The target is a WYL domain-containing protein, or one domain of it: MDNKEIKILYTNWKGETTIRRIIPKKIVFESNEWHKEEQWCLRAHDCDKDTERTFACKDIKQWTID

The starting binder is an antibody Fv: VH: EVQLVQSGGGLVQPGRSLRLSCTASGFTFSIFNMSWVRQAPGKGLEWVGFILIKPQGGTTEYAASVKGRFTISRDDSKSIAYLQMNSLKTEDTAVYYCTRGVLIFDYWGQGTLVTVSS VL: DVVMTQSPLSLPVTPGEPASISCRSSQSYRLNENLHLLDWYLQKPGQSPQLLIYLGSNRASGVPDRFSGSGSGTDFTLKISRVEAEDVGVYYCMQATGDYQATFGPGTKVDIK

The predicted pose of the binder on its target:
């Protein structure tokens, strides 16, 4: 990944869709505490919360411009 | 800087095939969905179809006017999106744009003219 | 299928004056109460389209704040608070479905009178 901040359009587990500011790090096929089945995930820095987070790729509706 | 550089257009006879290429740079191509949009001379924009990233299944979808004749593909190792156009008709004459996204088209290629004429 | 209309189809403008373009869709698509699947694009003469406004009201990066988008449901408006000569071109609204099928409006040609 090029480590530049982008915006993504992400749908959370409640079905709520919001714009998130992130720095994408890595795409991995994995499970975690939030979903037991393995799936494609994006590991990224969440710029609004200043923390590392994992996003389910199936729930990323769109990447936006910075 | 984000760039989408297109190639592969030209003049072809009805019933023939053409493949358009869209070479991406300045971003990680493999994590962005891609769409194709066309514009007939003097007319408005018409969505052609999209291709999703591999983590989302690499799924394609097409406008009814081109379904069954056009195929969108991608080569993530080369950062290229393709539009394979088969069984071309005169009504397919247009400038073809590749663009980044599926809900929001934030970057566009320069356009490639395809002319389908006897 | 989604049908998109725009009004007016031709809009002669005087620099320094406001301008307003309406877009209507036959069906409403939204991601939430505030995020409508409705974008605005500008195609300047001889150029590729460029994104102006996304998801109803969000300005794209580098777009001047004289551009604003508003609306909800099936009715949307693009406003230019003070038109400049560089704003000449064709303005398209576009609506995508949740399954990413996109439909453009017919376009509004903005030109200096």
């Amino acid at each position: 990944m090029d480590n530049k901040e982008i915006k993504i359009l992400y749908t959370n587990w409640k079905g709520e869709t919001t714009i998130r500011r992130i720095i994408p790090k890595k795409i991995v096929f994995e499970s975690n505490e939030w979903h037991k089945e393995e799936q494609w995930c994006l590991r990224a820095h969440d710029c609004d919360k200043d923390t590392e987070r994992t996003f389910a790729c199936k729930d990323i509706k769109q990447w936006t411009i910075d | 800087e984000v760039q989408l550089v297109q190639s592969g257009g030209g003049l072809v006879q009805p019933g023939r095939s053409l493949r358009l290429s869209c070479t991406a740079s300045g971003f990680t191509f493999s994590i962005f969905n891609m769409s194709w949009v066309r514009q007939a001379p003097g007319k408005g924009l018409e969505w052609v179809g999209f291709i999703l990233i591999k983590p989302q299944g690499g799924t394609t979808e097409y406008a009814a006017s081109v379904k069954g004749r056009f195929t969108i593909s991608r080569d993530d190792s080369k950062s290229i999106a393709y539009l394979q156009m088969n069984s071309l008709k005169t009504e397919d004459t247009a400038v073809y744009y590749c663009t980044r996204g599926v809900l929001i088209f934030d970057y566009w290629g320069q356009g490639t003219l395809v002319t389908v004429s006897s | 299928d989604v049908v998109m209309t725009q009004s007016p189809l031709s809009l002669p403008v005087t620099p320094g004056e406001p301008a307003s373009i309406s877009c209507r869709s036959s069906q409403s698509y939204r991601l939430n109460e505030n995020l409508h699947l409705l974008d605005w694009y500008l195609q300047k003469p001889g150029q590729s389209p460029q994104l102006l406004i996304y998801l109803g009201s969000n300005r794209a990066s580098g777009v001047p704040d004289r551009f604003s988008g508003s609306g909800s449901g099936t009715d949307f408006t693009l406003k230019i608070s003070r038109v400049e000569a560089e704003d000449v071109g064709v303005y398209y609204c576009m609506q995508a479905t949740g399954d990413y099928q996109a439909t453009f409006g017919p376009g509004t040609k903005v030109d200096i009178k």

The site centers on the target's strand from Lys61 to Thr64, with nearby patches around Ile27 and Thr17. Binder residues are marked VH or VL, unmarked residues are the target's, and numbering is sequential along each chain. All structures and binding outcomes here are computed predictions, not measurements. Each mutant is compared with its parent, the best design so far.

## Mutant 1

Would one anticipate VH D106E to bind less well than the parent?

Result: No, comparable binding is predicted. VH Asp106 hydrogen-bonds to the backbone of target Ile65. The longer glutamate also reaches the Asp66 backbone and rests against Thr64 and Ile65, but repulsion from Asp66 may offset these gains.

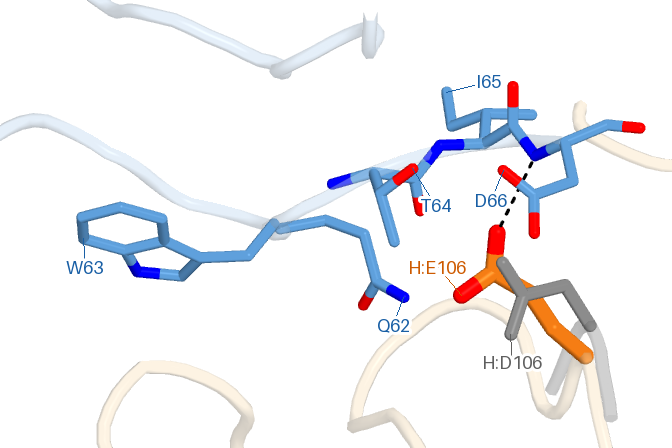
VH D106E beside target Gln62 to Asp66, with the old side chain gray, the new one orange and target residues blue. Each close-up shows one of several predicted models, with close polar atoms joined by dashes; the description keeps to bonds found in a majority of the models.

## Mutant 2

Is VH P55A with VL N32S and VL G98Q an improvement?

Result: No, it is predicted to be on par. VH Ala55 loses target Ile27, VL Ser32 gives up a hydrogen bond to the Thr17 backbone, and VL Gln98 makes no lasting contact. VL Leu35 picks up Thr18.

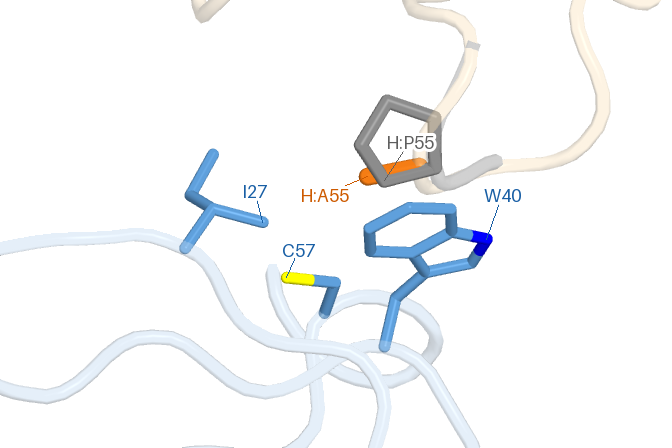
VH P55A with target Ile27, Trp40 and Cys57.

## Mutant 3

Does VH P55A alone bind less or more avidly than the parent?

Result: About equally avidly, as modelled. Alanine keeps proline's contacts with target Trp40 and Cys57, suggesting that the lost Ile27 contact is dispensable.

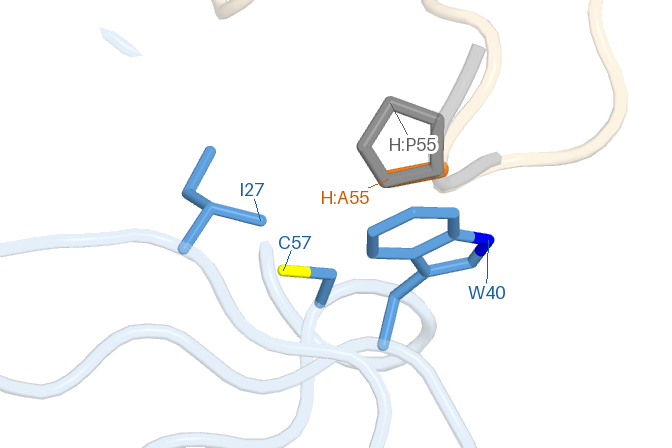
VH P55A beside target Ile27, Trp40 and Cys57.

## Mutant 4

Evaluate VL L35I: better binder, worse binder, or equivalent?

Result: Equivalent, by prediction. Leucine lies against target Ile19, whereas isoleucine only grazes Leu9, Thr17 and Thr18. VH Pro55 also loses Ile27, so neither original contact seems essential.

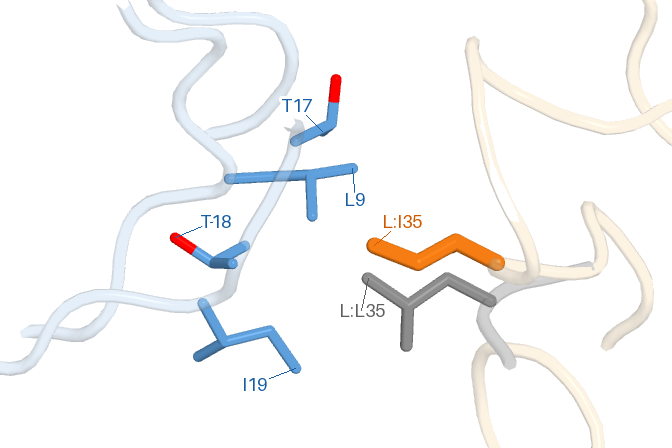
VL L35I with target Leu9, Thr17, Thr18 and Ile19.

## Mutant 5

Might VH D106E with VL N32S and VL H36D be expected to bind more poorly?

Result: No; similar binding is expected. The glutamate again gains a hydrogen bond to the target's Asp66 backbone while nearing its negative charge. VL Ser32 loses the Thr17 bond, and VL Asp36 finds no steady partner.

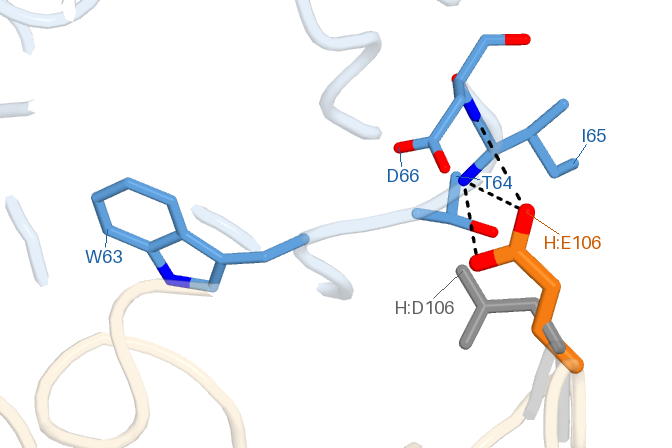
VH D106E with target Trp63 to Asp66.

## Mutant 6

Would VH F27Y, P55D and L103N together be expected to bind less well than the parent?

Result: Yes, far weaker binding is predicted, and no reliable bound arrangement emerges. In the parent, VH Phe27 only brushes target Asp2, VH Pro55 meets Ile27, Trp40 and Cys57, and VH Leu103 lies against Lys61 and Gln62. Polar replacements may spoil the last two packing sites, but their effects cannot be separated.

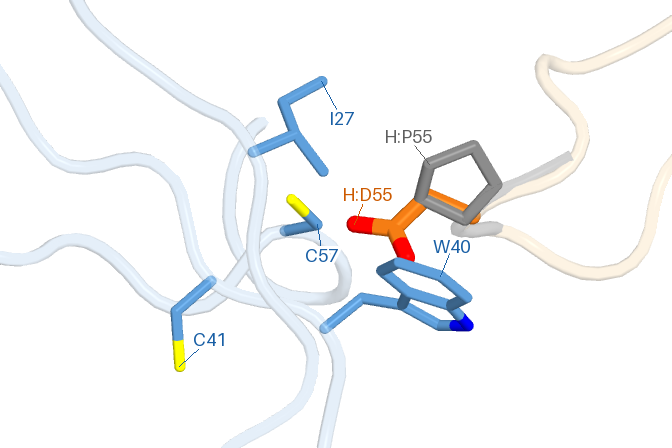
VH P55D, laid onto the parent's pose, with target Ile27, Trp40, Cys41 and Cys57.

## Mutant 7

Is VH F32Y with VH P55L an improvement?

Result: No, predicted binding is on par. Tyrosine preserves the aromatic contact with target Trp63, while leucine keeps Ile27 and Trp40 but loses Cys57. VH Ile31 also loses its packing with Ile27, and VH Leu103 with Gln62, at no evident net cost.

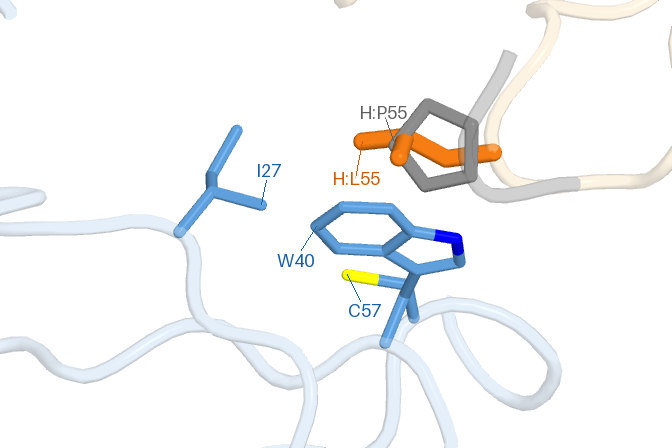
VH P55L with target Ile27, Trp40 and Cys57.

## Mutant 8

Does VH P55A with VH L103F bind less or more avidly?

Result: Less avidly, by prediction, and its placement on the target is uncertain. VH P55A alone is neutral, which points to the phenylalanine. Its ring may fit poorly where VH Leu103 contacts target Lys61 and forms a backbone hydrogen bond with Gln62.

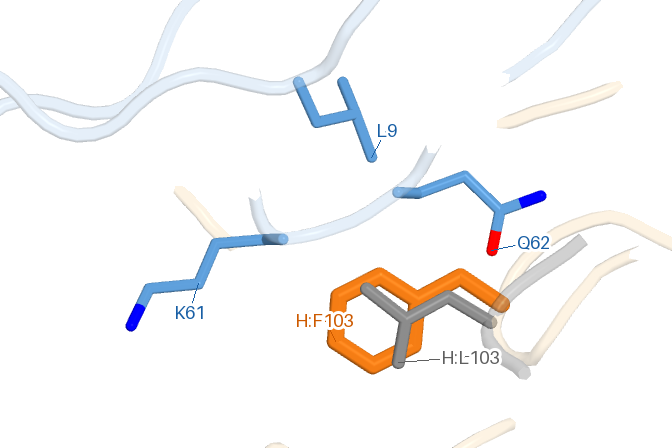
VH L103F with target Leu9, Lys61 and Gln62.

## Mutant 9

Evaluate VH I31V, VH L103T and VL L31M together: better, worse, or equivalent?

Result: A worse predicted binder, with no dependable model of the complex. All three mutations alter hydrophobic contacts: VH Ile31 with target Met1, Pro24, Ile27 and Trp63, VH Leu103 with Lys61 and Gln62, and VL Leu31 with Leu9 and Thr17. Any could be responsible.

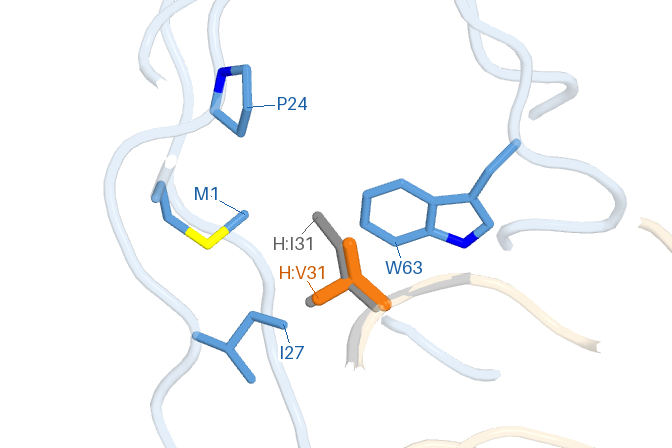
VH I31V with target Met1, Pro24, Ile27 and Trp63.

## Mutant 10

Might VH I31D with VH P55A be expected to bind more poorly?

Result: Yes, much poorer binding is expected, and the binding geometry is unresolved. Since the alanine is tolerated alone, aspartate is the likely cause, bringing charge into the hydrophobic patch that VH Ile31 occupies.

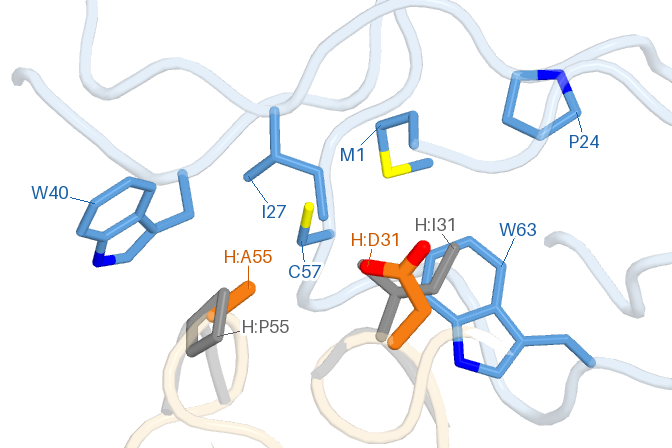
VH I31D and P55A with target Met1, Pro24, Ile27, Trp40, Cys57 and Trp63.

## Mutant 11

Would VH N33F, R100N and L103I together be expected to bind less well than the parent?

Result: No; far better binding is predicted, and this mutant replaces the starting design as parent. VH Asn33 has no stable contact, but phenylalanine covers target Lys61, Gln62 and Trp63. VH Asn100 drops arginine's glancing contacts with Thr64 and Ile65, while VH Ile103 loses Lys61 but keeps the Gln62 backbone bond. VH Val2 and VH Phe27 now settle against Ile65, and VH Gln56 against Cys57. The added aromatic packing plausibly helps, though no mutation is tested alone.

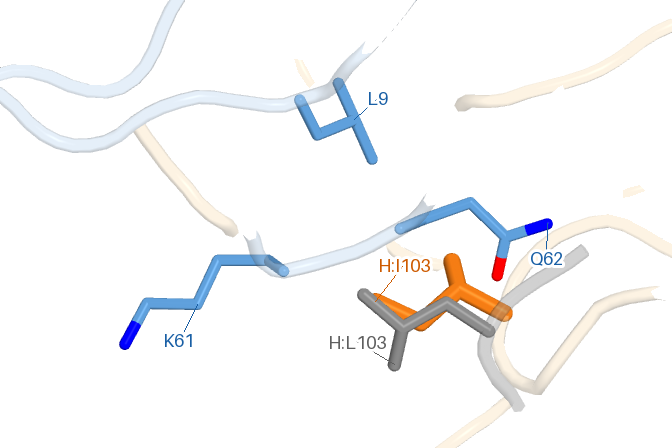
VH L103I with target Leu9, Lys61 and Gln62.

## Mutant 12

Is VH I31L with VH F32Y an improvement?

Result: No, it is a predicted step backward. Both positions keep their packing partners, and leucine adds a backbone hydrogen bond to target Trp63, while VH Ile104 loses Thr64. These contacts do not clearly explain the decline.

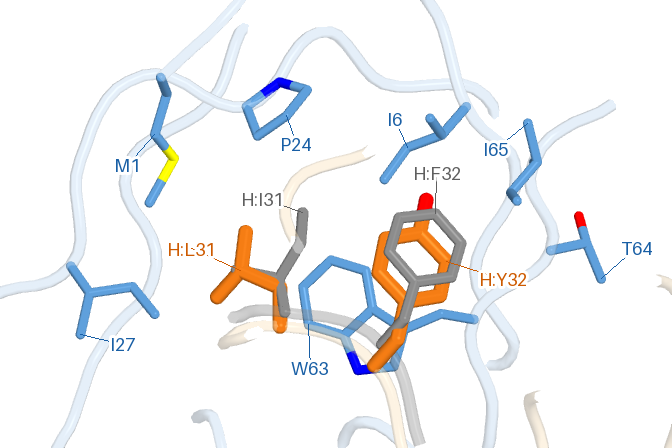
VH I31L and F32Y with target Met1, Ile27 and Trp63 to Ile65.

## Mutant 13

Does VH D106E with VL N32S bind less or more avidly?

Result: More avidly, as modelled, and both mutations are carried forward. Glutamate adds packing against target Thr64 and Ile65 and a bond to the Asp66 backbone, despite the like charge. Serine gives up the Thr17 bond, VH Ile104 loses Thr64, and VL Leu31 loses Leu9. Both mutations appear in earlier neutral mutants, so their benefit may depend on the new parent.

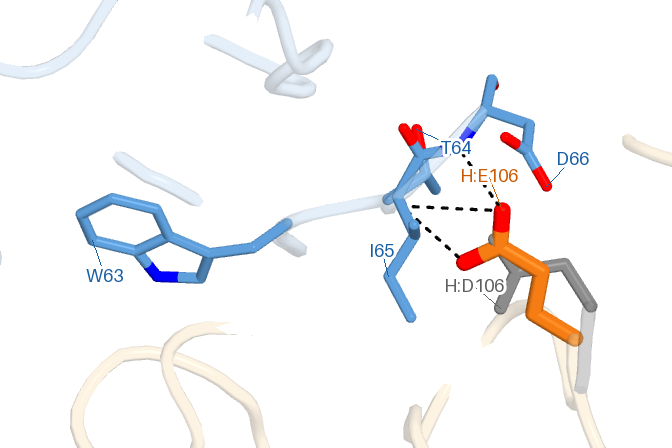
VH D106E beside target Trp63 to Asp66.

## Mutant 14

Evaluate VH F105L: better binder, worse binder, or equivalent?

Result: A better predicted binder, which becomes the parent. Neither side chain steadily touches the target, so contacts do not explain the gain. The smaller leucine might help CDR-H3 adopt its bound shape.

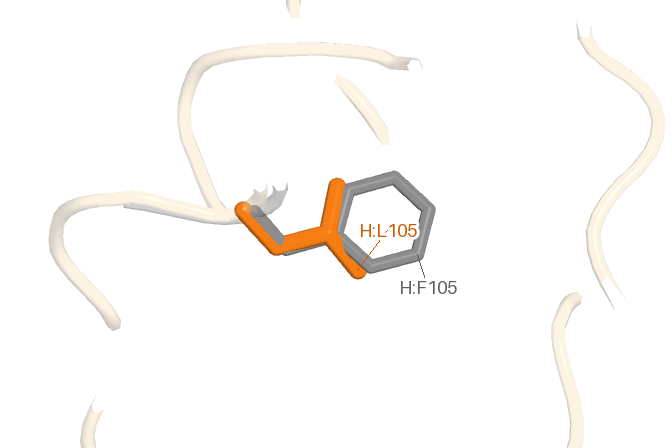
VH F105L, with no target residue close enough to draw.

## Mutant 15

Might VH I31K with VH F32S be expected to bind more poorly?

Result: Yes, far poorer binding is expected, with no trustworthy bound structure. In the parent, VH Ile31 contacts target Met1, Pro24 and Trp63, and VH Phe32 contacts Ile6 and Trp63 to Ile65. A charged lysine and a small serine probably cover this largely nonpolar surface poorly.

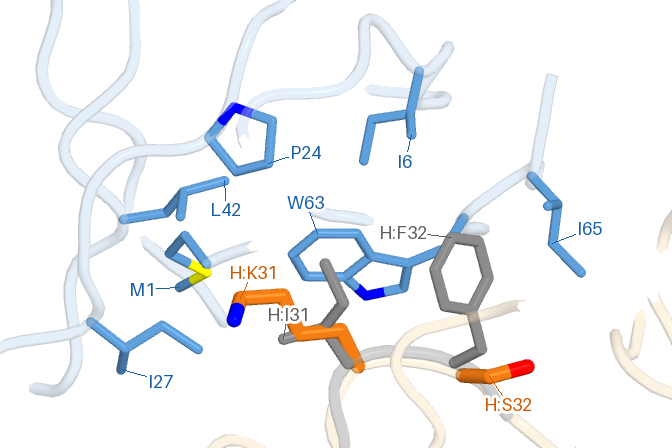
VH I31K and F32S with target Met1, Ile6, Pro24, Trp63 and Ile65.

## Mutant 16

Would VH Y107I with VL L35S be expected to bind less well than the parent?

Result: Yes, far weaker binding is predicted. VH Tyr107 lies against target Ile65 and Asp66 and hydrogen-bonds to the latter, whereas isoleucine merely grazes Ile65. VL Ser35 trades packing against Thr17 for a bond to its backbone, and VH Phe32 loses Ile6. Losing the tyrosine may matter most, but that mutation is not isolated.

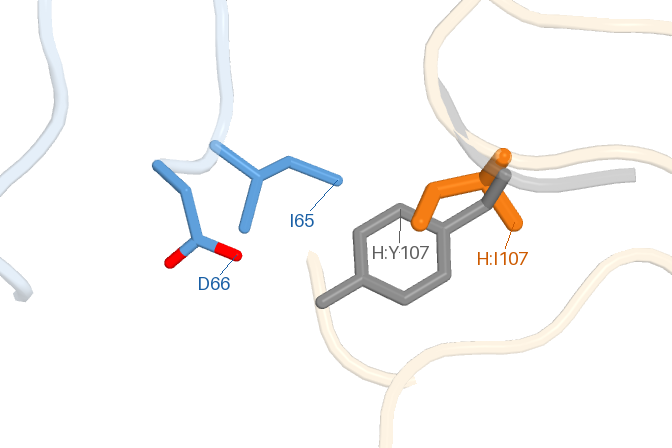
VH Y107I with target Ile65 and Asp66.

## What the target favors

The best design is mutant 14, predicted to bind far better than the start. It carries VH N33F, R100N, L103I, F105L and D106E, plus VL N32S: VH: EVQLVQSGGGLVQPGRSLRLSCTASGFTFSIFFMSWVRQAPGKGLEWVGFILIKPQGGTTEYAASVKGRFTISRDDSKSIAYLQMNSLKTEDTAVYYCTNGVIILEYWGQGTLVTVSS VL: DVVMTQSPLSLPVTPGEPASISCRSSQSYRLSENLHLLDWYLQKPGQSPQLLIYLGSNRASGVPDRFSGSGSGTDFTLKISRVEAEDVGVYYCMQATGDYQATFGPGTKVDIK

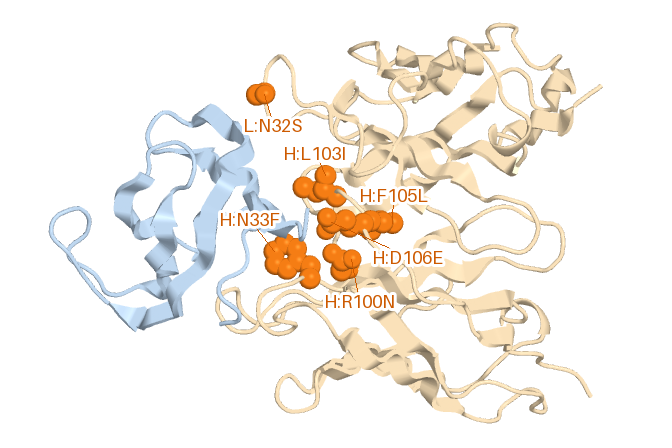
The final complex, with the target pale blue, the binder pale orange and mutated side chains as orange spheres.

The predictions favor hydrophobic coverage of target Trp63 and its neighbors, with isoleucine at VH 31 and aromatic rings at VH 32 and 33. VH 102 to 104 hold Gln62 through backbone hydrogen bonds, and VH 103 appears to suit isoleucine or leucine. VH Glu106 and VH Tyr107 engage Ile65 and Asp66, VH Gln56 bonds to the Cys57 and Ile60 backbone, and leucine is preferred to phenylalanine at VH 105. VH 55 tolerates proline, alanine or leucine.

The predictions argue against charge at VH 31, polar or aromatic side chains at VH 103, and removing the rings at VH 32 or 107, although this evidence comes from combined mutations. Even conservative replacements of VH Ile31 occur only in mutants with weaker predicted binding.